A methionine on a helix near the start of the chain sits in the middle of this binding site, with a nanobody's greasy side chains gathered around it. It belongs to our target, a bacterial addiction module antidote protein of the HigA family.

Target sequence: MKMHNPPHPGEILREMYLAPLDLSVTRAAEGLGVTRKALSELVNGHTDVSRDMAIRLAKAFPKTDIRFWLDLQLQYDTWQAEQRAGSIKVNPFSAPLAPA

Starting nanobody (VHH): EVQLVESGGGVVQPGGSLRLSCAASGFTFSDYIMSWVRQAPGKGPEWVSSILDDGGSTLYADSVKGRFTISRDNSKNTLYLQMNSLRPEDTALYYCAKEFNFFRLGEYSSQGTLVTVSS

Computed backbone of the complex, before any changes:
């Protein structure tokens, strides 16, 4: 199912998971086992949820799972891709003609 | 089996108000973040708002911020959406969802509730 203009997964992480616990980016990064810069870029929407990050988030927030975070990223990426699709030109490949 | 049943939709003029309800069963409602999602005709689903399990924090899409209020009553296993200052672009089928499971809307016994804003 294709979402219309979904939020970046980093916004969901920041606003609905980290902020309610009063976790700073520094403390959350320590708990997740990542650099502060890596987490800061994610929560500010500058980088994607990687497979490794999805594992770490699922462990930190056990009501979620790995697929939850990857699905949020997929919905965001699909919307972003569709917004730029018209600027990328690729013709369909053609099936070979039968020999005469 | 998770069940979510929406109600409260209807036809209203621009500037009007409606209050949607979502009755939940089949899971411990008070343990989960809940969301409202809407689907306008011919468009994909759009996230509208979410609320923490205890009601302590909320988040809104920019398109509805300041006009819509999400709330919950954990003693009644019910989620609400108060919609004020309604606009024609708010016309949609409104669904509730557990957490952010928008891609699984068809897995529950829910039909959504239709909101039509027209003069």

Every structure and binding verdict here is a computed prediction, with no experiment behind it. Residues are numbered sequentially along each chain, without an antibody numbering scheme.

That methionine is Met16. The binder's Ile33, Leu52, Leu59 and Phe100 all lean on it, and Phe100 also reaches the target's Ile12, Tyr17 and Phe68. Binder residues 45 to 47 lie along the target's N-terminal loop, while binder Phe103 meets Asp71 on another target helix. Each candidate mutates the best design so far, and its mutations carry forward only if it ranks higher.

If I33Y and F103K are made, the binder is predicted to bind far worse. Before the change, Ile33 rests on the target's Met16 and Tyr17, and Phe103 on its Asp71. Afterwards the complex has no reliable modelled arrangement, so there are no new contacts to read and neither mutation can be singled out.

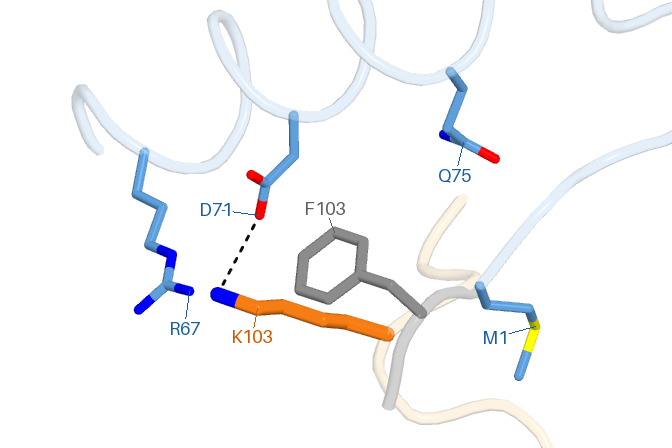
F103K near target Arg67, Asp71 and Gln75, with the old side chain gray, the new one orange and target residues blue. These views use one predicted model apiece and draw its polar contacts as dashes; the text follows the consensus of the predictions, so the two can differ.

If L105Q is tested, it should come out about level with the starting design. Glutamine gives up leucine's contact with target Met1, and binder Phe103 slips off target Asp71. Neither contact seems essential here.

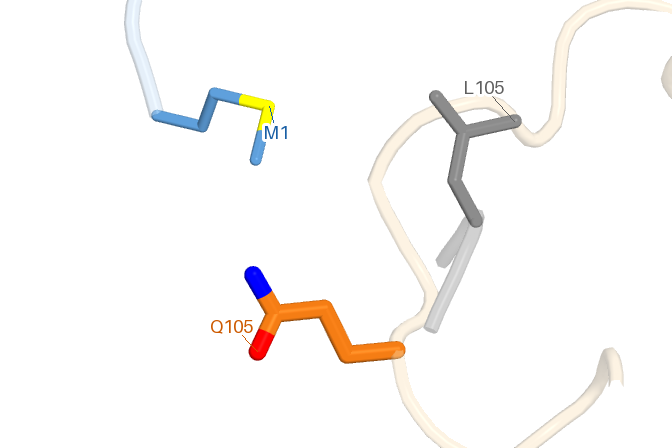
L105Q beside target Met1, with the old binder overlaid on the new pose.

By the model's reckoning, the candidate with I51M and R104N is about as good a binder as the start. Either side chain at binder position 51 only grazes target Met16. Asparagine removes a positive charge from beside the target's positive Arg67, which sounds helpful, but it merely brushes Met1 and no net benefit shows.

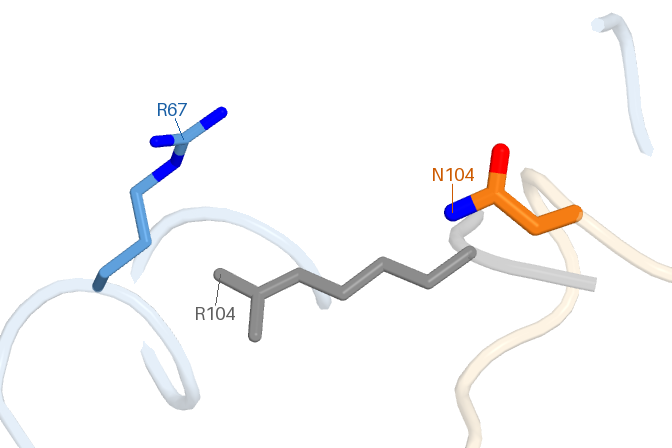
R104N beside target Arg67.

For L105Y, predicted affinity shows no real departure from the start. Tyrosine loses the contact with target Met1 and finds no lasting replacement, again suggesting that binder position 105 contributes little.

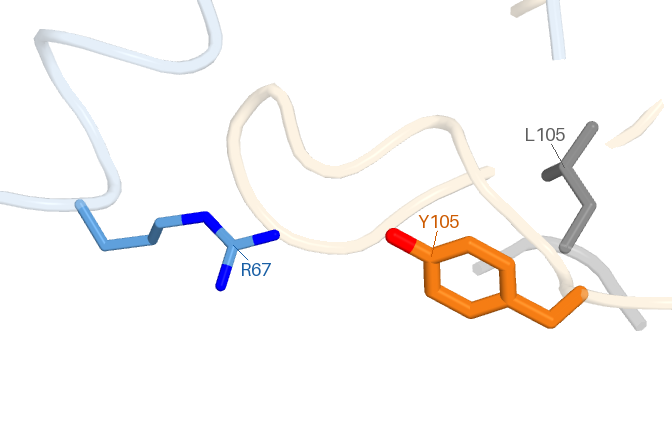
L105Y near target Arg67, with the old binder overlaid on the new pose.

Make F100L, L105M and E107G, and the binder is expected to bind about equally well. Leu100 keeps the target's Ile12 and Phe68 but no longer reaches Met16 or Tyr17. Binder residues 105 and 103 let go of target Met1 and Asp71, respectively, and 107 has no stable partner either way. A smaller hydrophobic residue at 100 looks tolerable in this company.

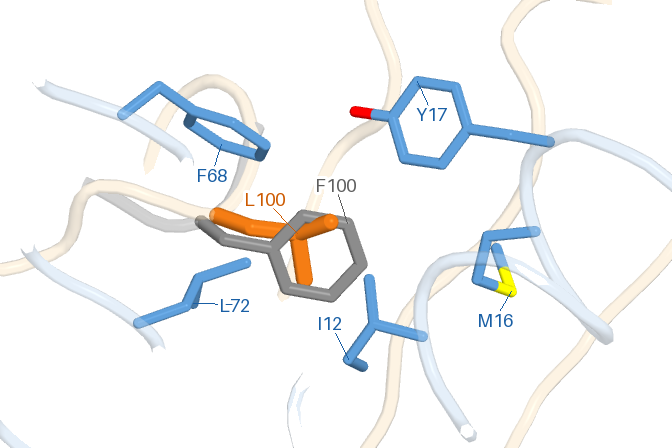
F100L among target Ile12, Met16, Tyr17 and Phe68.

A candidate with I51F, S57Y and F103H should come out behind the starting design. Tyr57 trades serine's faint touch on target Glu15 for packing against Ala19 and Pro20, while Phe51 stays at the fringe of target Met16. His103 only skims the target's Met1, Asp71 and Gln75. Looser packing there may contribute, though earlier candidates lose the Asp71 contact without a clear cost.

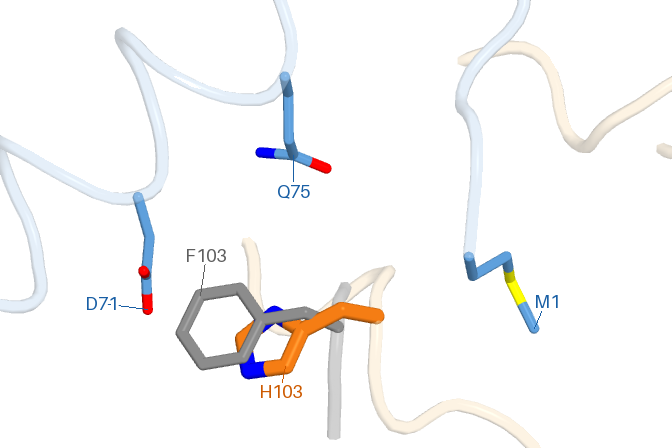
F103H near target Met1, Asp71 and Gln75.

The model rates the combination of S50Y, L59H and F100L a weaker binder than the start. Tyr50 presses against the target's Ile12 and Met16, where serine hardly reaches. His59 exchanges packing on target Glu15 and Met16 for a hydrogen bond to Glu15, and Leu100 again loses Met16 and Tyr17. Since F100L is tolerated in another combination, suspicion leans toward the other two mutations.

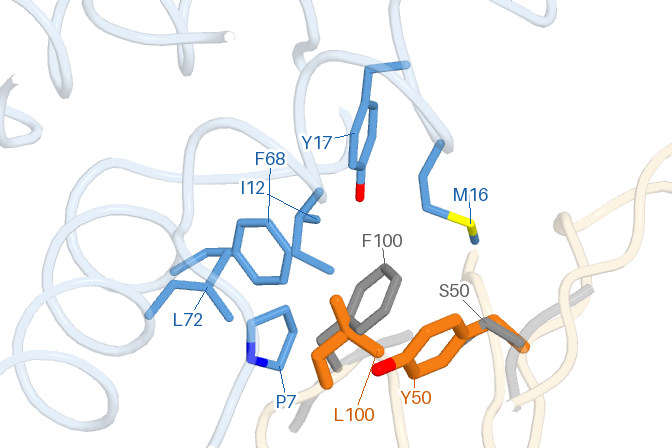
F100L and S50Y around target Ile12, Met16, Tyr17 and Phe68.

With F102W, computed affinity is essentially unchanged. Tryptophan keeps phenylalanine's contact with target Met3 and extends to Pro7 and Ile12. There is evidently room for the larger ring, but touching more of the target does not automatically help.

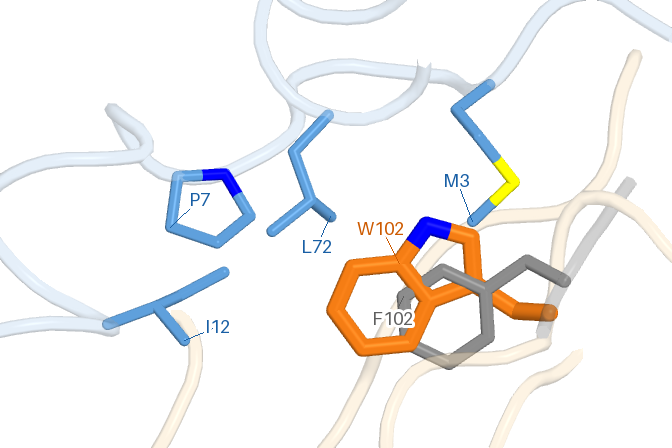
F102W among target Met3, Pro7, Ile12 and Leu72.

If S50Y, L59Y and N101W are made, the binder is predicted to bind worse. Tyr50 again meets target Ile12 and Met16. Tyr59 keeps leucine's partners and adds a hydrogen bond to target Glu11, and Trp101 settles on target Met1, whereas asparagine grazes Phe68. These contacts do not explain the decline, although the recurrence of S50Y hints that bulk at 50 crowds the helix.

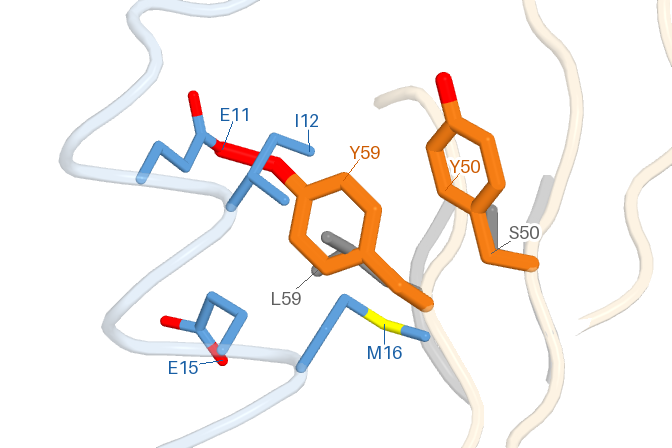
L59Y and S50Y against target Glu11, Ile12, Glu15 and Met16.

Tested alone, N101D should finish roughly level with the start. Asparagine only brushes target Phe68, and aspartate has no consistent partner, so little appears to be at stake.

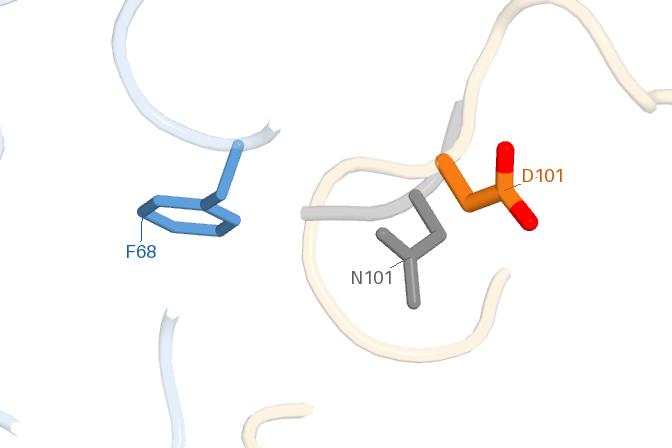
N101D near target Phe68.

By the model's reckoning, the L52V candidate is a stronger binder than the start, and it becomes the best design so far. Valine touches the same target residues as leucine, Met16 and Pro20, so the contacts offer no explanation. Perhaps the shorter side chain fits more comfortably against the helix.

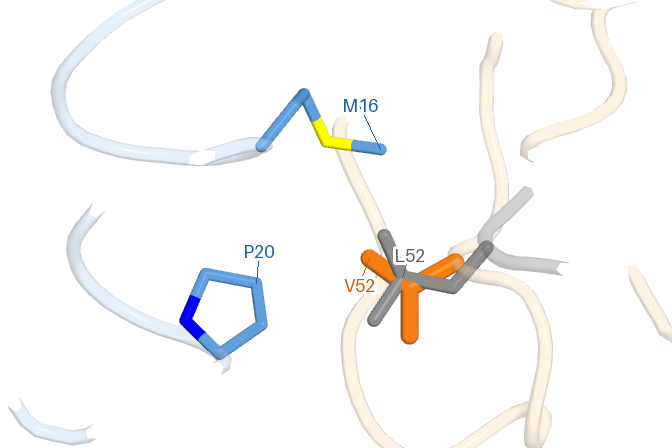
L52V against target Met16 and Pro20.

For D31E, I51Y and F100Y, predicted affinity falls far below that of the Val52 design. Glu31 preserves a backbone hydrogen bond to target Lys63, and Tyr51 loses only a marginal touch on Met16. Tyr100, however, leaves the target's Ile12, Met16 and Tyr17 and lies against Lys63 and Phe68. Its hydroxyl may be unwelcome in that greasy patch. Binder Glu99 also loses a hydrogen bond to target Tyr17.

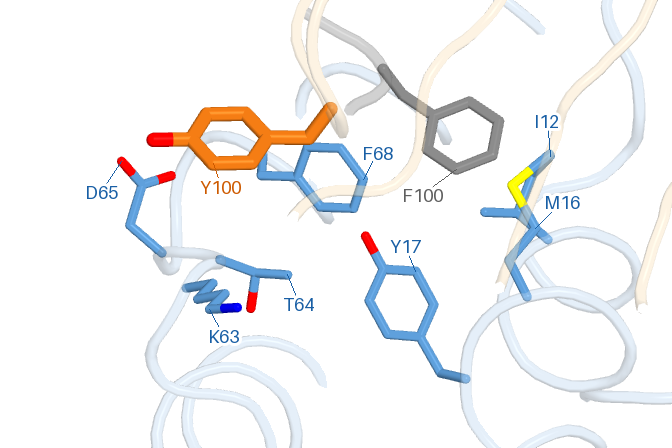
F100Y with target Ile12, Met16, Tyr17, Lys63 and Phe68.

Make Y32Q, V52W and F100W, and the binder is expected to bind worse. Binder position 32 has no lasting contact before or after. Trp52 retains target Met16 and Pro20, while Trp100 keeps Ile12, Met16 and Phe68 but loses Tyr17. Binder Asp53 gains a salt bridge to target Lys63, yet two large rings may be too much around Met16.

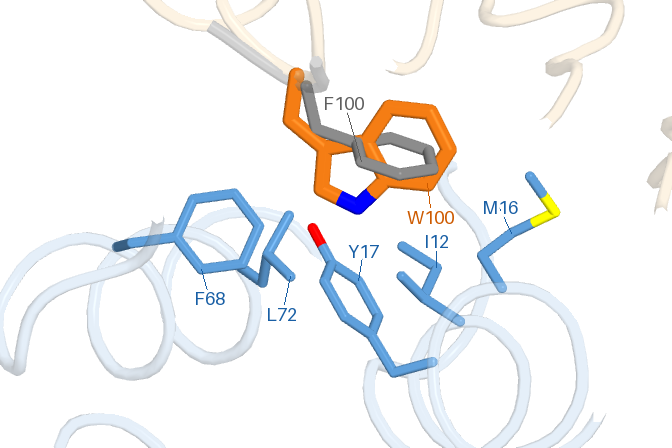
F100W among target Ile12, Met16, Tyr17 and Phe68.

If Y32I, S50Y and F100L are tested together, they should land far behind the best design so far. Ile32 stays off the target, Tyr50 touches target Met16 as serine now does, and Leu100 holds only Ile12. Binder Leu59 comes away from target Met16, and binder Glu99 from Tyr17. Every candidate containing Tyr50 has declined, though none isolates it.

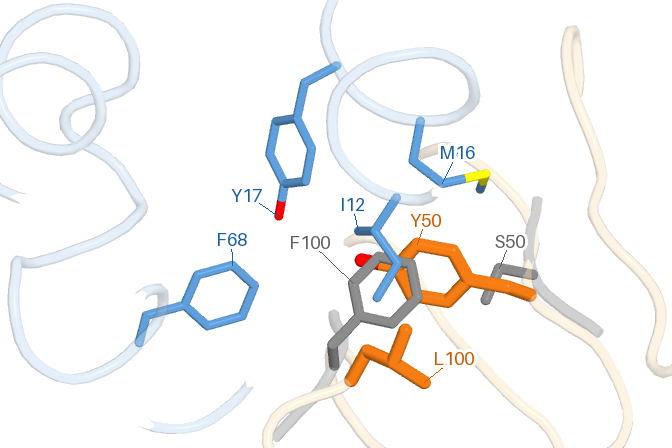
F100L and S50Y beside target Ile12, Met16, Tyr17 and Phe68.

The model judges I33P a far weaker binder than the best design so far. Isoleucine sits against the target's Met16 and Tyr17, whereas proline scarcely reaches Tyr17. Binder Asp31 also loses its backbone hydrogen bond to target Lys63, and binder Val52 its contact with Pro20. Proline restricts the backbone, so it may be displacing its neighbours.

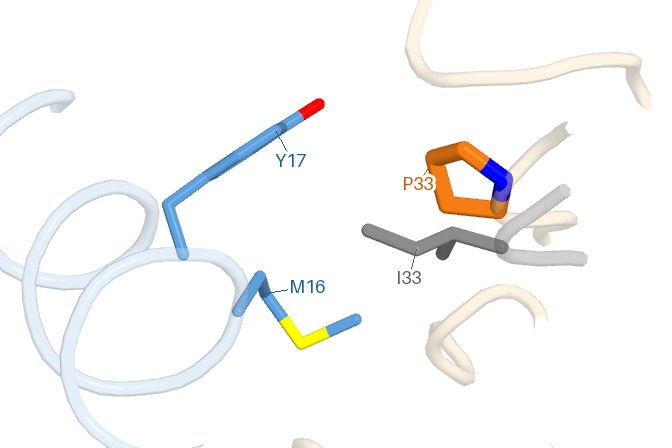
I33P beside target Met16 and Tyr17.

With L59N, computed affinity declines from the best design so far. Leucine here lies across the target's Glu11, Glu15 and Met16. Asparagine keeps the latter two and hydrogen bonds to Glu11, but a bond that competes with water may be poor payment for lost hydrophobic surface.

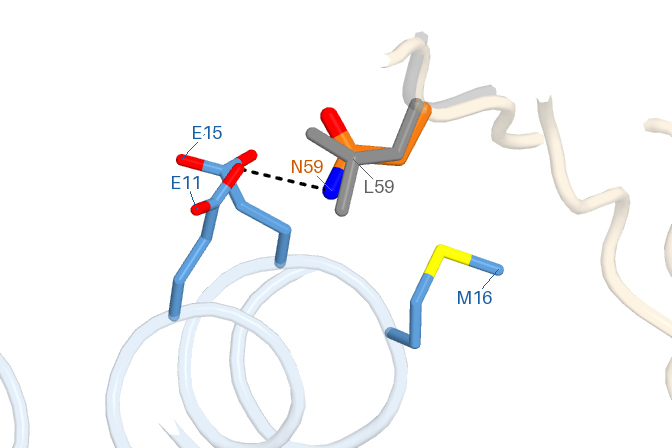
L59N against target Glu11, Glu15 and Met16.

If I33P, V52S and F102V are made, the binder is predicted to bind better, and all three carry forward. Pro33 now nestles against target Met16 and Tyr17, while Ser52 keeps Met16 and releases Pro20. Val102 adds target Met1 and Gln75 to the old Met3 contact, with a backbone hydrogen bond to Gln75. Binder Asp31 swaps its backbone bond to target Lys63 for a salt bridge, and binder Ser57 hydrogen bonds to the backbone of target Glu15. The smaller residues at 52 and 102 may let the binder reseat itself, accommodating a proline that is costly alone.

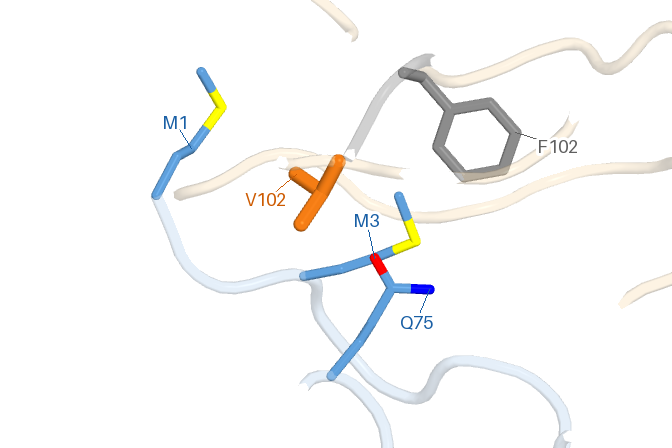
F102V among target Met1, Met3 and Gln75.

A candidate with N101D, V102F and F103E should come out about level with this new best design. Asp101 loses asparagine's hydrogen bond to target Asp71, Phe102 retains only target Met3, and Glu103 gives up target Asp71 and Leu74. The contacts do not explain why these losses cost so little.

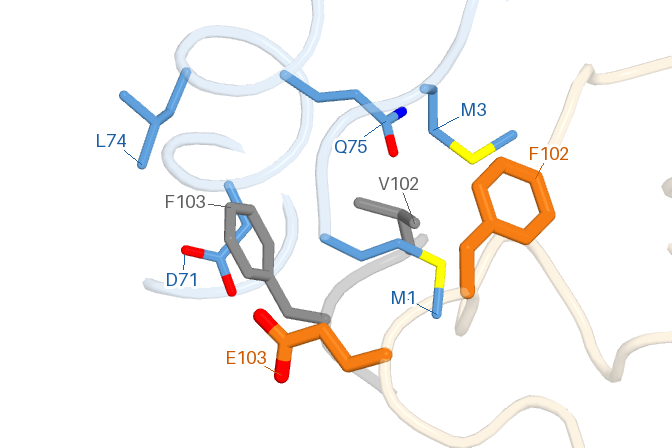
V102F and F103E near target Met3, Asp71, Leu74 and Gln75.

By the model's reckoning, the candidate with F100L and V102A is a stronger binder than the best design so far, and both mutations are kept. Leu100 leaves the target's Ile12, Met16, Tyr17 and Phe68 for its Met3 and Pro7. Ala102 lies against target Lys2 and Met3, giving up valine's packing on Met1 and Gln75. Both positions keep their backbone hydrogen bonds to target Gln75. Smaller side chains may tuck better against the N-terminal loop, but the gain belongs to the pair.

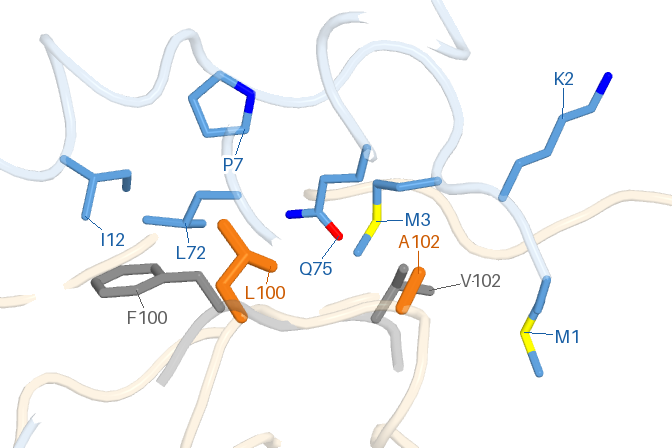
F100L and V102A with target Lys2, Met3, Pro7 and Gln75.

That candidate is the best overall. It differs from the start by I33P, L52S, F100L and F102A, is predicted to bind far better, and has a confidently modelled interface.

Final sequence: EVQLVESGGGVVQPGGSLRLSCAASGFTFSDYPMSWVRQAPGKGPEWVSSISDDGGSTLYADSVKGRFTISRDNSKNTLYLQMNSLRPEDTALYYCAKELNAFRLGEYSSQGTLVTVSS

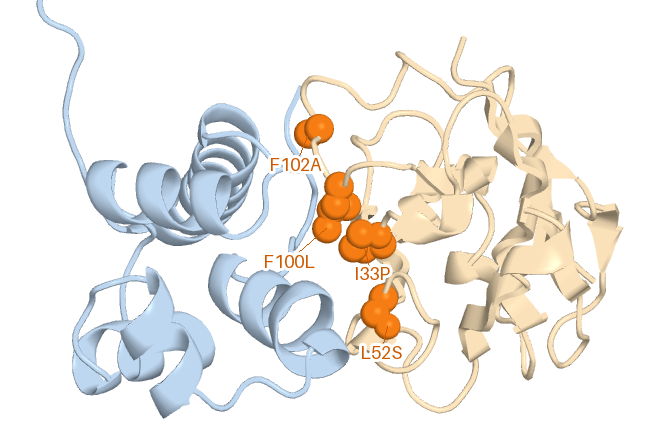
The whole final complex, with the target pale blue, the binder pale orange and side chains that differ from the start as orange spheres.

So what does this target want? Around its Met16, the predictions favor compact binder side chains: serine at 50, something smaller than leucine at 52, and a hydrophobic leucine at 59 spanning the target's Glu11, Glu15 and Met16. Binder position 33 should stay against target Met16 and Tyr17. Isoleucine does that, while proline manages it only alongside Ser52 and a smaller residue at 102.

Along the target's N-terminal loop, the favored design keeps binder Pro45, Glu46 and Trp47 and adds the modest hydrophobic pair Leu100 and Ala102, whose backbones bond to target Gln75. Binder Asp31 supplies a negative charge for target Lys63. Binder Asn101 and Phe103 cover target Asp71, though those contacts appear negotiable, and positions 104 and 105 seem to matter little.

The predictions disfavor asparagine at 59, proline at 33 on its own, and the combinations that put tyrosine or tryptophan at 33, 50, 52 or 100. They lean toward small side chains that fit together closely, so each mutation is best judged alongside its neighbours.